# Side-chain swaps in a nanobody against an SDR family oxidoreductase

The starting design is a 112-residue nanobody modelled against an SDR family oxidoreductase from the Bacteroidota/Chlorobiota group.

Target: MFKDKIAIVTGGTGALGRVIVNHFAAQGMKVYVPVRSMPEFMKVFEQTDETEFRGLPRRYGLPCDATNETDVKEFCDNVVKQEKRIDYLVNTVGGYHPKRNVIDTDRELIEKQLLLNFYTTFFFTKHTLTYFKMSNFGRVVSIGAKPAVETTAGKFAYSFSKMGVVNLMQTLAAEHKDDNITFNSIIPSVIDTPANRESMQNQDFSKWVTPREIAEKCLFLMGNVAKSYSGNVIKMYGNV

Starting nanobody: EVQLVESGGGLVQAGGSLRLSCVASGIIIEDKIMAWYRQPPGNERDWVATIMGDTLKYADSVKGRFTVSRDNAKNTLYLQMNSLEPEDTATYYCWDQLRKIWGQGTLVTVSS

The two are predicted to dock like this:
């Protein structure tokens, strides 16, 4: 079903992204990962015994700054030059800020959060969409955040930027309702990652959503069984 | 069988230049994603440069000093290294991205 399908996973060396990359590669997908750090890509993927499909190479790191639109366009164009198409996009790039009430939020923080959380997704979605339209096929999944749909104090810049991601997916779903191109958002709560365990040491980690659960939902949304799923905001909160 | 054979390494004084070559056989490299890596003595292999179609990307440590290019008629990838520093001492490897094939390497030694 997925053998030799072409996927792009942004943030693919991150704690969630690497699990998605490995899960997709295990299905026989060719997975392209835009990375700022080629040594980090090699460390995460080429020095482990995980994930090659029947001995075939399936994971490809290419240098790209996801916050730079020219880099993103060049990345997408070069994937198509090699593979003739792009089938799947998973947007995982993001980051939050320490608690900051609105009265203490400056313009610069909002702009940084927009660049990291929204524009990275916007650039990759925009520049892969050109190719999805040419093939009349595409599956886009973007990783949102609970504050984007359930507002909380102290997270305005982050929440606002992630609301933009949800809006982008829903807008594109509406624009492409007659096309074989789908756009969905997965909204996790706290993801069970080493960094989150370190920062929240006194919590019951068993209540958190795992990267594997998210990767499995991403895979479902890429398949033909999910062709009627577009514009969805999919909450994956675990027991939180 | 795909083979990548590097040459052009050697001993050079700081401030000098070298051009490394990587001759490919068993594939045509014209539109392939190709890279140079280097392994300093006793250290991990470091990324140097990548060529993807007309797109050229460089590690920060070599920007402005190194240039990657290819000659399609000779099926050869090049790394032009200028303003060499002792920190550039390493075995340099050619890399085919899709086939994940390394060359055998060519040693560059930069003396002070």
């Amino acid at each position: 079903m997925f053998k030799d399908k072409i996927a792009i996973v942004t943030g693919g060396t991150g704690a969630l992204g690497r699990v998605i990359v490995n899960h997709f590669a295990a299905q026989g997908m060719k997975v392209y990962v835009p990375v700022r750090s080629m040594p980090e890509f090699m460390k995460v993927f080429e020095q482990t015994d995980e994930t090659e499909f029947r001995g075939l190479p399936r994971r490809y790191g290419l240098p790209c700054d996801a916050t730079n639109e020219t880099d993103v366009k060049e990345f997408c164009d070069n994937v198509v030059k090699q593979e003739k198409r792009i089938d799947y996009l998973v947007n995982t790039v993001g980051g939050y800020h320490p608690k900051r009430n609105v009265i203490d939020t400056d313009r610069e923080l909002i702009e940084k959060q927009l660049l990291l959380n929204f524009y990275t997704t916007f650039f990759f979605t925009k520049h892969t969409l050109t190719y999805f339209k040419m093939s009349n096929f595409g599956r886009v999944v973007s990783i949102g955040a609970k504050p984007a749909v359930e507002t909380t104090a102290g997270k305005f810049a982050y929440s606002f930027s992630k609301m933009g991601v949800v809006n982008l997916m829903q807008t594109l779903a509406a624009e492409h309702k007659d096309d074989n191109i789908t756009f969905n958002s997965i909204i996790p709560s706290v993801i069970d990652t080493p960094a989150n365990r370190e920062s929240m040491q006194n919590q019951d980690f068993s209540k958190w959503v795992t990267p594997r659960e998210i990767a499995e939902k991403c895979l479902f949304l890429m398949g033909n069984v999910a062709k009627s799923y577009s514009g969805n905001v999919i909450k994956m909160y675990g027991n939180v | 069988e795909v083979q990548l054979v590097e040459s052009g390494g050697g001993l050079v004084q700081a401030g000098g230049s070298l051009r490394l070559s990587c001759v490919a056989s068993g594939i045509i490299i014209e539109d392939k994603i190709m890279a140079w890596y280097r392994q300093p003595p006793g250290n991990e292999r470091d990324w140097v440069a990548t060529i993807m179609g007309d797109t050229l990307k460089y590690a920060d440590s070599v920007k402005g000093r190194f240039t990657v290019s290819r000659d399609n008629a000779k099926n050869t990838l090049y790394l032009q290294m200028n303003s060499l520093e002792p920190e550039d001492t390493a075995t340099y490897y050619c890399w085919d991205q899709l086939r994940k094939i390394w060359g055998q390497g060519t040693l560059v030694t930069v003396s002070s």

Numbering runs sequentially along each chain and follows no antibody scheme. The nanobody lies across a target strand, R59 to P63, and the neighbouring helices. CDR1 meets target L62 and Q82, CDR2 reaches from P63 to the helix bearing E74 and N78, and CDR3 covers Y32 and Y60. The binder's framework residues Y37, W47 and W102 rest against the target's M38 and M42 patch.

All structures and effects on binding here are a prediction model's estimates, not measurements.

## 1. I33->D and T50->Q

Binder I33 in CDR1 rests on target L62 and Q82, and T50 in CDR2 on target P63. The double mutant is predicted to bring no gain and no loss, so the start remains the working design.

D33 still touches L62 and forms a backbone hydrogen bond with Q82, while Q50 stays on P63. Elsewhere, binder W95 gains target M42, but contacts with target E74 disappear and binder L98 leaves Q82. These changes may offset one another.

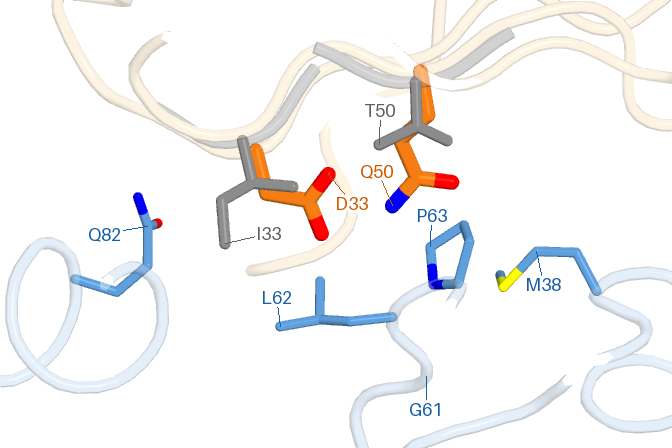
I33->D and T50->Q, with old side chains gray, new ones orange, and target residues, including L62, P63 and Q82, blue. Each close-up shows one of several predicted models, with close polar atoms joined by dashes; a bond that most other predictions lack is treated as absent in the text.

## 2. G53->P

Binder G53 in CDR2 only grazes target N78 and K81. There is reason to expect that G53->P makes binding neither stronger nor weaker, and glycine stays. Proline settles against both residues, but the added contact brings no evident benefit here.

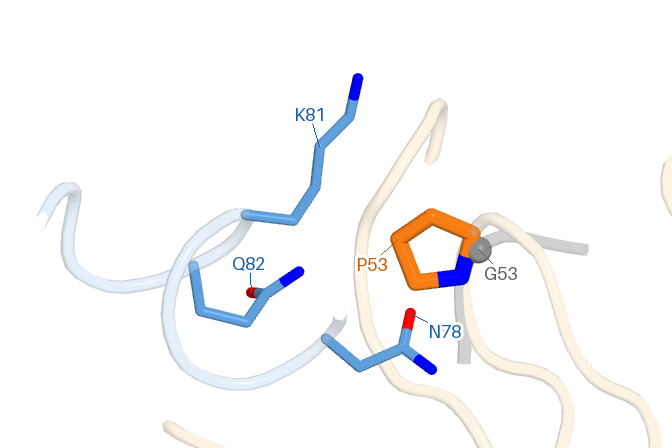
G53->P beside target N78, K81 and Q82.

## 3. L98->N and K100->D

In CDR3, L98 lies against target Y32, Y60 and Q82. Binder K100 touches target P57 and Y60, forms salt bridges with E46 and E52, and hydrogen-bonds to the R59 backbone. The predicted outcome of these swaps is a large loss of binding, and they are dropped.

The mutant cannot be placed reliably on the target. Removing a hydrophobic side chain from the tyrosines and reversing a charge near glutamates could each contribute.

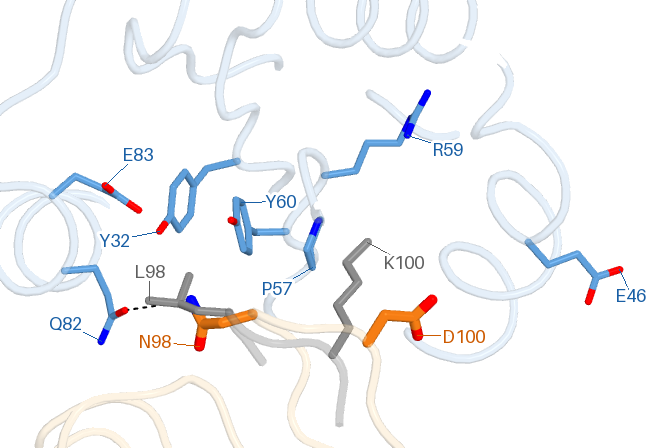
L98->N and K100->D with target Y32, E46, P57, R59 and Y60.

## 4. T55->I

Binder T55 in CDR2 leans on target E74 and hydrogen-bonds to N78. Think of T55->I as a large downgrade to predicted binding; threonine stays.

No dependable bound arrangement emerges. Isoleucine is branched like threonine but is larger and lacks the hydroxyl, suggesting that this polar site needs the hydrogen bond, a small residue, or both.

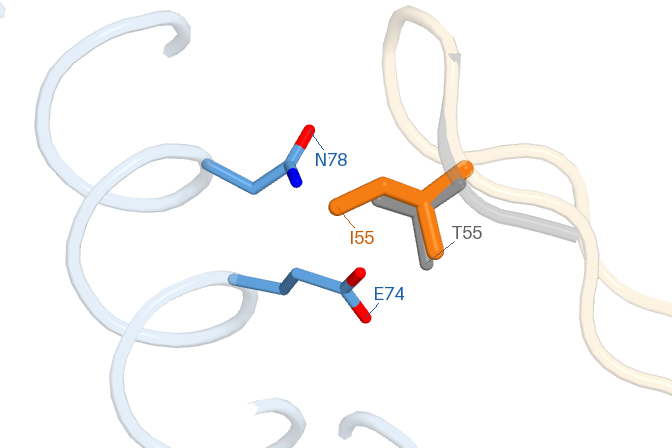
T55->I with target E74 and N78.

## 5. I33->K

Binder I33, which contacts target L62 and Q82, becomes lysine. The mutant is predicted to bind far worse and is discarded.

Its position on the target is uncertain. Since aspartate is tolerated here in mutant 1, albeit with a second swap, lysine's length or positive charge is a likelier cause than lost hydrophobicity alone.

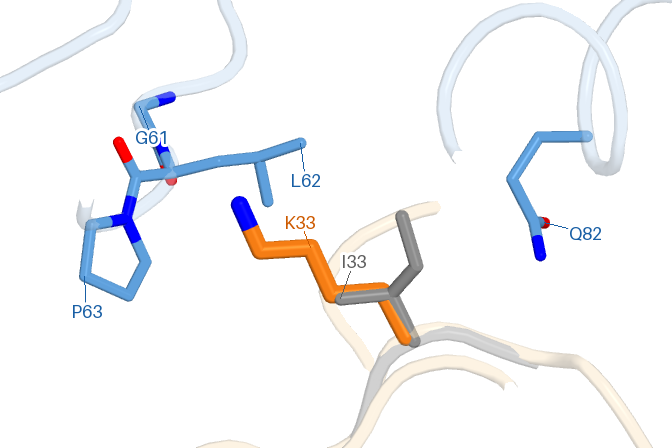
I33->K laid onto the earlier design's pose, near target L62, P63 and Q82.

## 6. T50->I

Binder T50 sits against target P63. There is reason to expect that T50->I makes binding stronger, and this mutant becomes the working design.

I50 touches the same proline. A fully nonpolar side chain probably suits that hydrocarbon ring better than threonine or the glutamine of mutant 1.

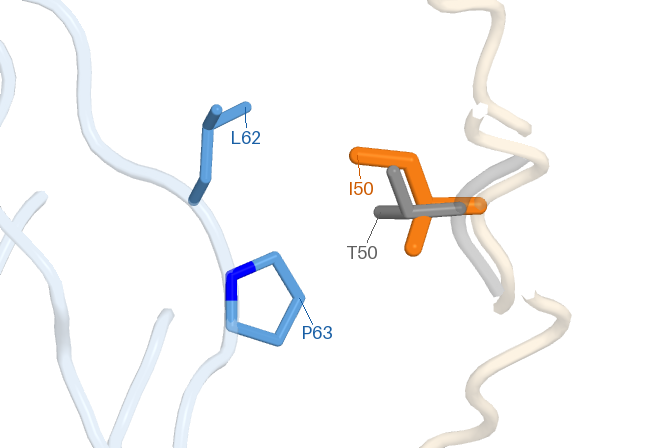
T50->I beside target L62 and P63.

## 7. L98->Y and K100->H

Binder L98 contacts target Y32, Y60 and Q82, while K100 engages target E46, E52, P57 and the R59 backbone. The computed outcome is a loss of binding, so neither swap is kept.

Y98 retains Y60 and hydrogen-bonds to target K30 but leaves Y32 and Q82. H100 retains only P57. Binder Q97 gains Y60, and binder D31 loses its backbone hydrogen bond with Q82. The new contacts apparently fail to replace the old, though neither swap can be singled out.

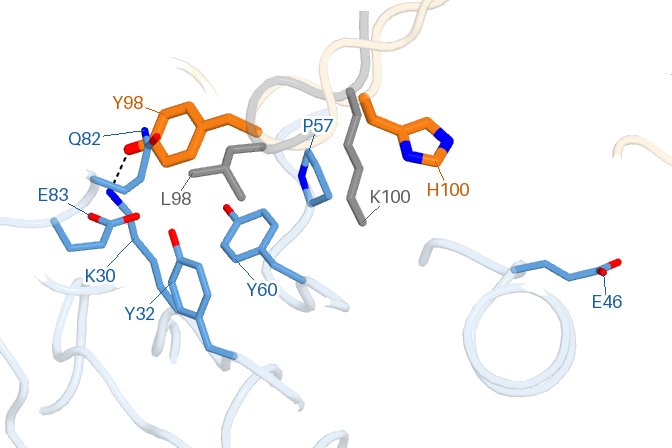
L98->Y and K100->H among target K30, Y32, E46, P57 and Y60.

## 8. Q97->N and L98->P

Binder Q97 hydrogen-bonds to the backbone of target G61, and L98 covers target Y32, Y60 and Q82. Think of this pair as a downgrade to modelled binding; the working design stands.

N97 preserves the hydrogen bond, but P98 meets target P57 and R59 instead, and the nanobody shifts. Its framework gains target P39, while contacts with target L62, P63 and D71 are lost. Proline may reshape CDR3, although the shorter N97 could also contribute.

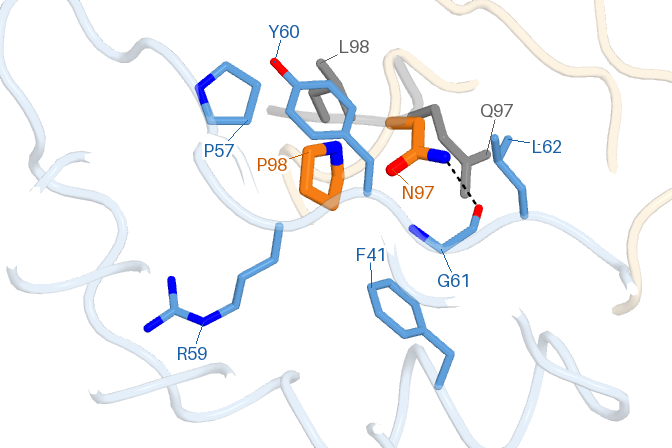
Q97->N and L98->P near target P57, R59, Y60 and G61, with the old binder laid onto the new pose.

## 9. D54->S and Q97->E

Binder D54 in CDR2 has no consistent target contact, and Q97 bonds to the target G61 backbone. This mutant is a keeper, predicted to bind better, and both swaps join I50 in the working design.

S54 brushes target K81, E97 keeps the G61 bond, and binder W95 gains target M42. These modest changes do not clearly explain the gain or show which swap supplies it.

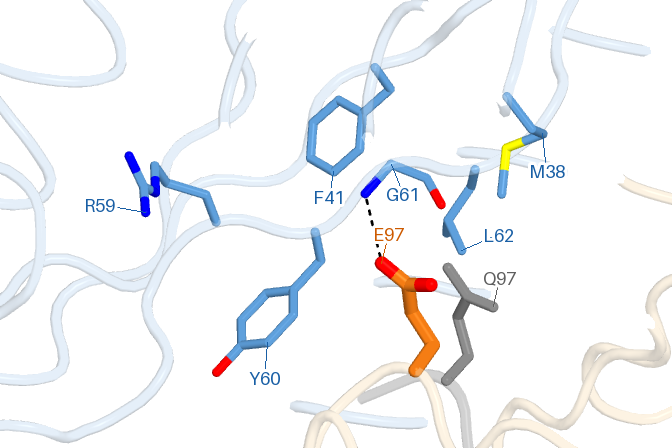
Q97->E with target R59, Y60, G61 and L62.

## 10. R99->K

Binder R99 in CDR3 makes only glancing contact with target P57. There is reason to expect that R99->K leaves binding neither stronger nor weaker, so arginine stays. Lysine is equally peripheral and keeps the charge, which probably explains the tolerance.

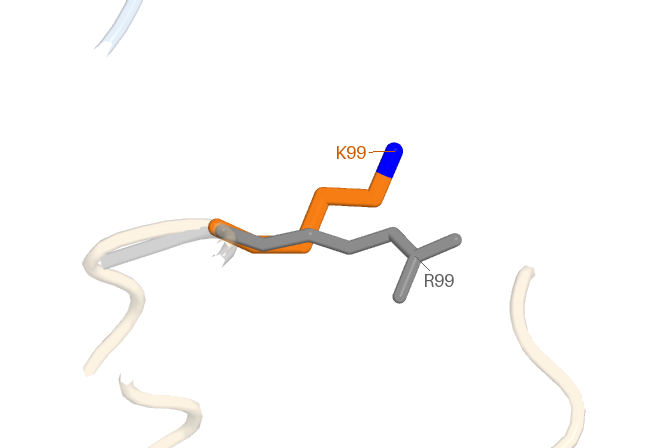
R99->K, with no target residue close enough to draw.

## 11. M52->H

Binder M52 in CDR2 spans target L62, P63 and N78. The predicted outcome of M52->H is a large loss of binding, and methionine is retained.

H52 reaches only N78, and binder D31 and I33 both lose target Q82. A rigid, polar ring presumably cannot follow the nonpolar surface as flexible methionine does.

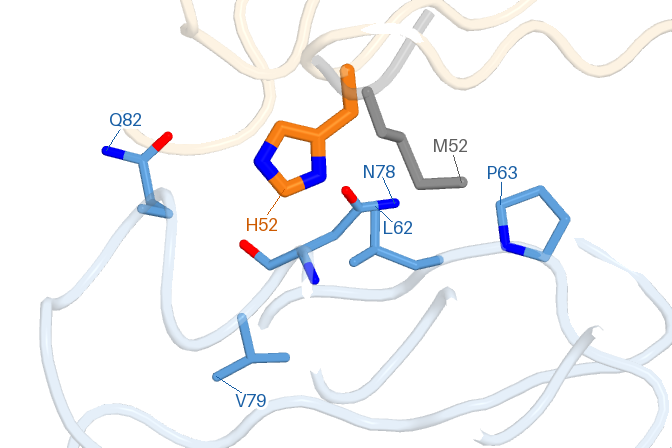
M52->H among target L62, P63, N78 and Q82.

## 12. G53->L

Binder G53, lightly touching target N78 and K81, becomes leucine. Think of G53->L as neutral for predicted binding; it is not carried forward. L53 rests on K81 and makes a backbone hydrogen bond with N78, so there seems to be room for bulk but little reward.

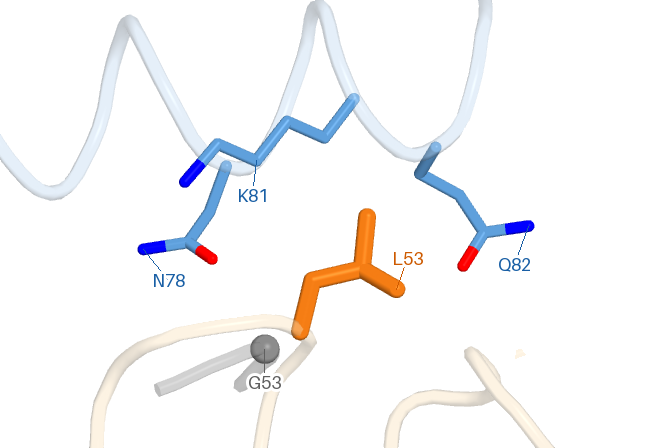
G53->L beside target N78, K81 and Q82.

## 13. D31->I

Binder D31 in CDR1 has a backbone hydrogen bond with target Q82. The D31->I mutant shows no computed gain or loss in binding, and aspartate stays. I31 makes no lasting contact, suggesting that this bond is dispensable.

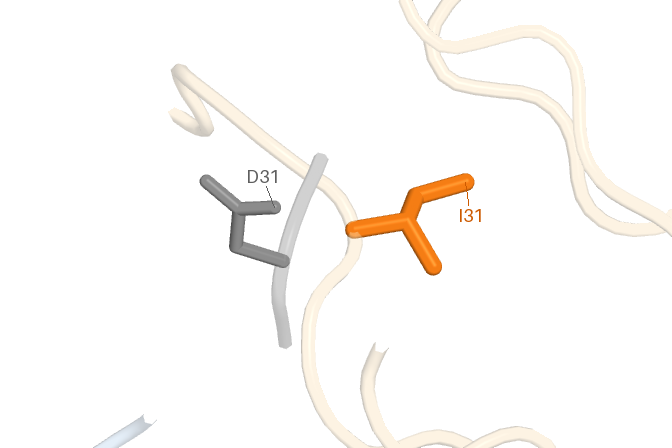
D31->I with the old binder laid onto the new pose and no target residue close enough to draw.

## 14. G53->P

Binder G53 skims target N78 and K81, now in a design carrying I50, S54 and E97. There is reason to expect that G53->P makes binding stronger here, and it is kept.

P53 presses against target N78, K81 and Q82. Binder S54 now hydrogen-bonds to N78 and rests on K81, while D31 loses its Q82 bond. Because the same swap is neutral in mutant 2, context appears to matter: proline may hold the loop where the new serine can engage the helix.

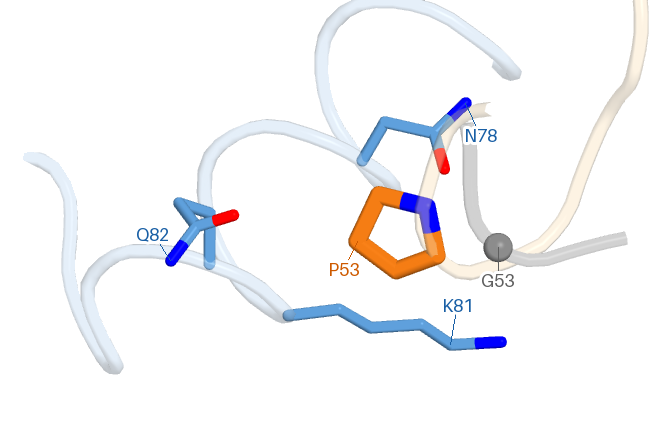
G53->P next to target N78, K81 and Q82.

## The final design

The best design is mutant 14: EVQLVESGGGLVQAGGSLRLSCVASGIIIEDKIMAWYRQPPGNERDWVAIIMPSTLKYADSVKGRFTVSRDNAKNTLYLQMNSLEPEDTATYYCWDELRKIWGQGTLVTVSS

It carries T50->I, G53->P, D54->S and Q97->E and is predicted to bind far better than the start, with a confidently modelled interface.

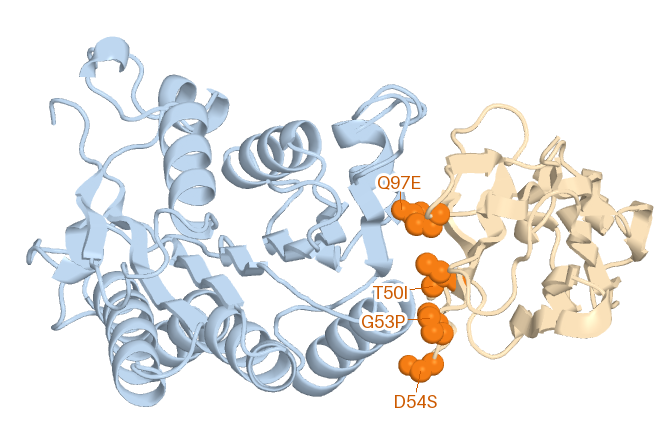
The final complex, with the target pale blue, the binder pale orange and side chains that differ from the start as orange spheres.

## What the target wants

The predictions favor nonpolar cover for target L62 and P63, supplied by binder I33, I50 and M52, and aromatic residues around target M38 and M42. Along the target helix from D71 to Q82, they favor binder P53 together with small hydroxyl residues at 54 and 55 that bond to N78. Binder K57, never varied, adds salt bridges there.

In CDR3, the favored set is E97 and K100 bonding to the target strand's backbone, with L98 against target Y32 and Y60. Binder positions 31 and 99 tolerate the swaps tried.

The predictions argue against lysine at binder position 33, histidine at 52, isoleucine at 55, and the paired swaps that replace L98 along with residue 97 or 100.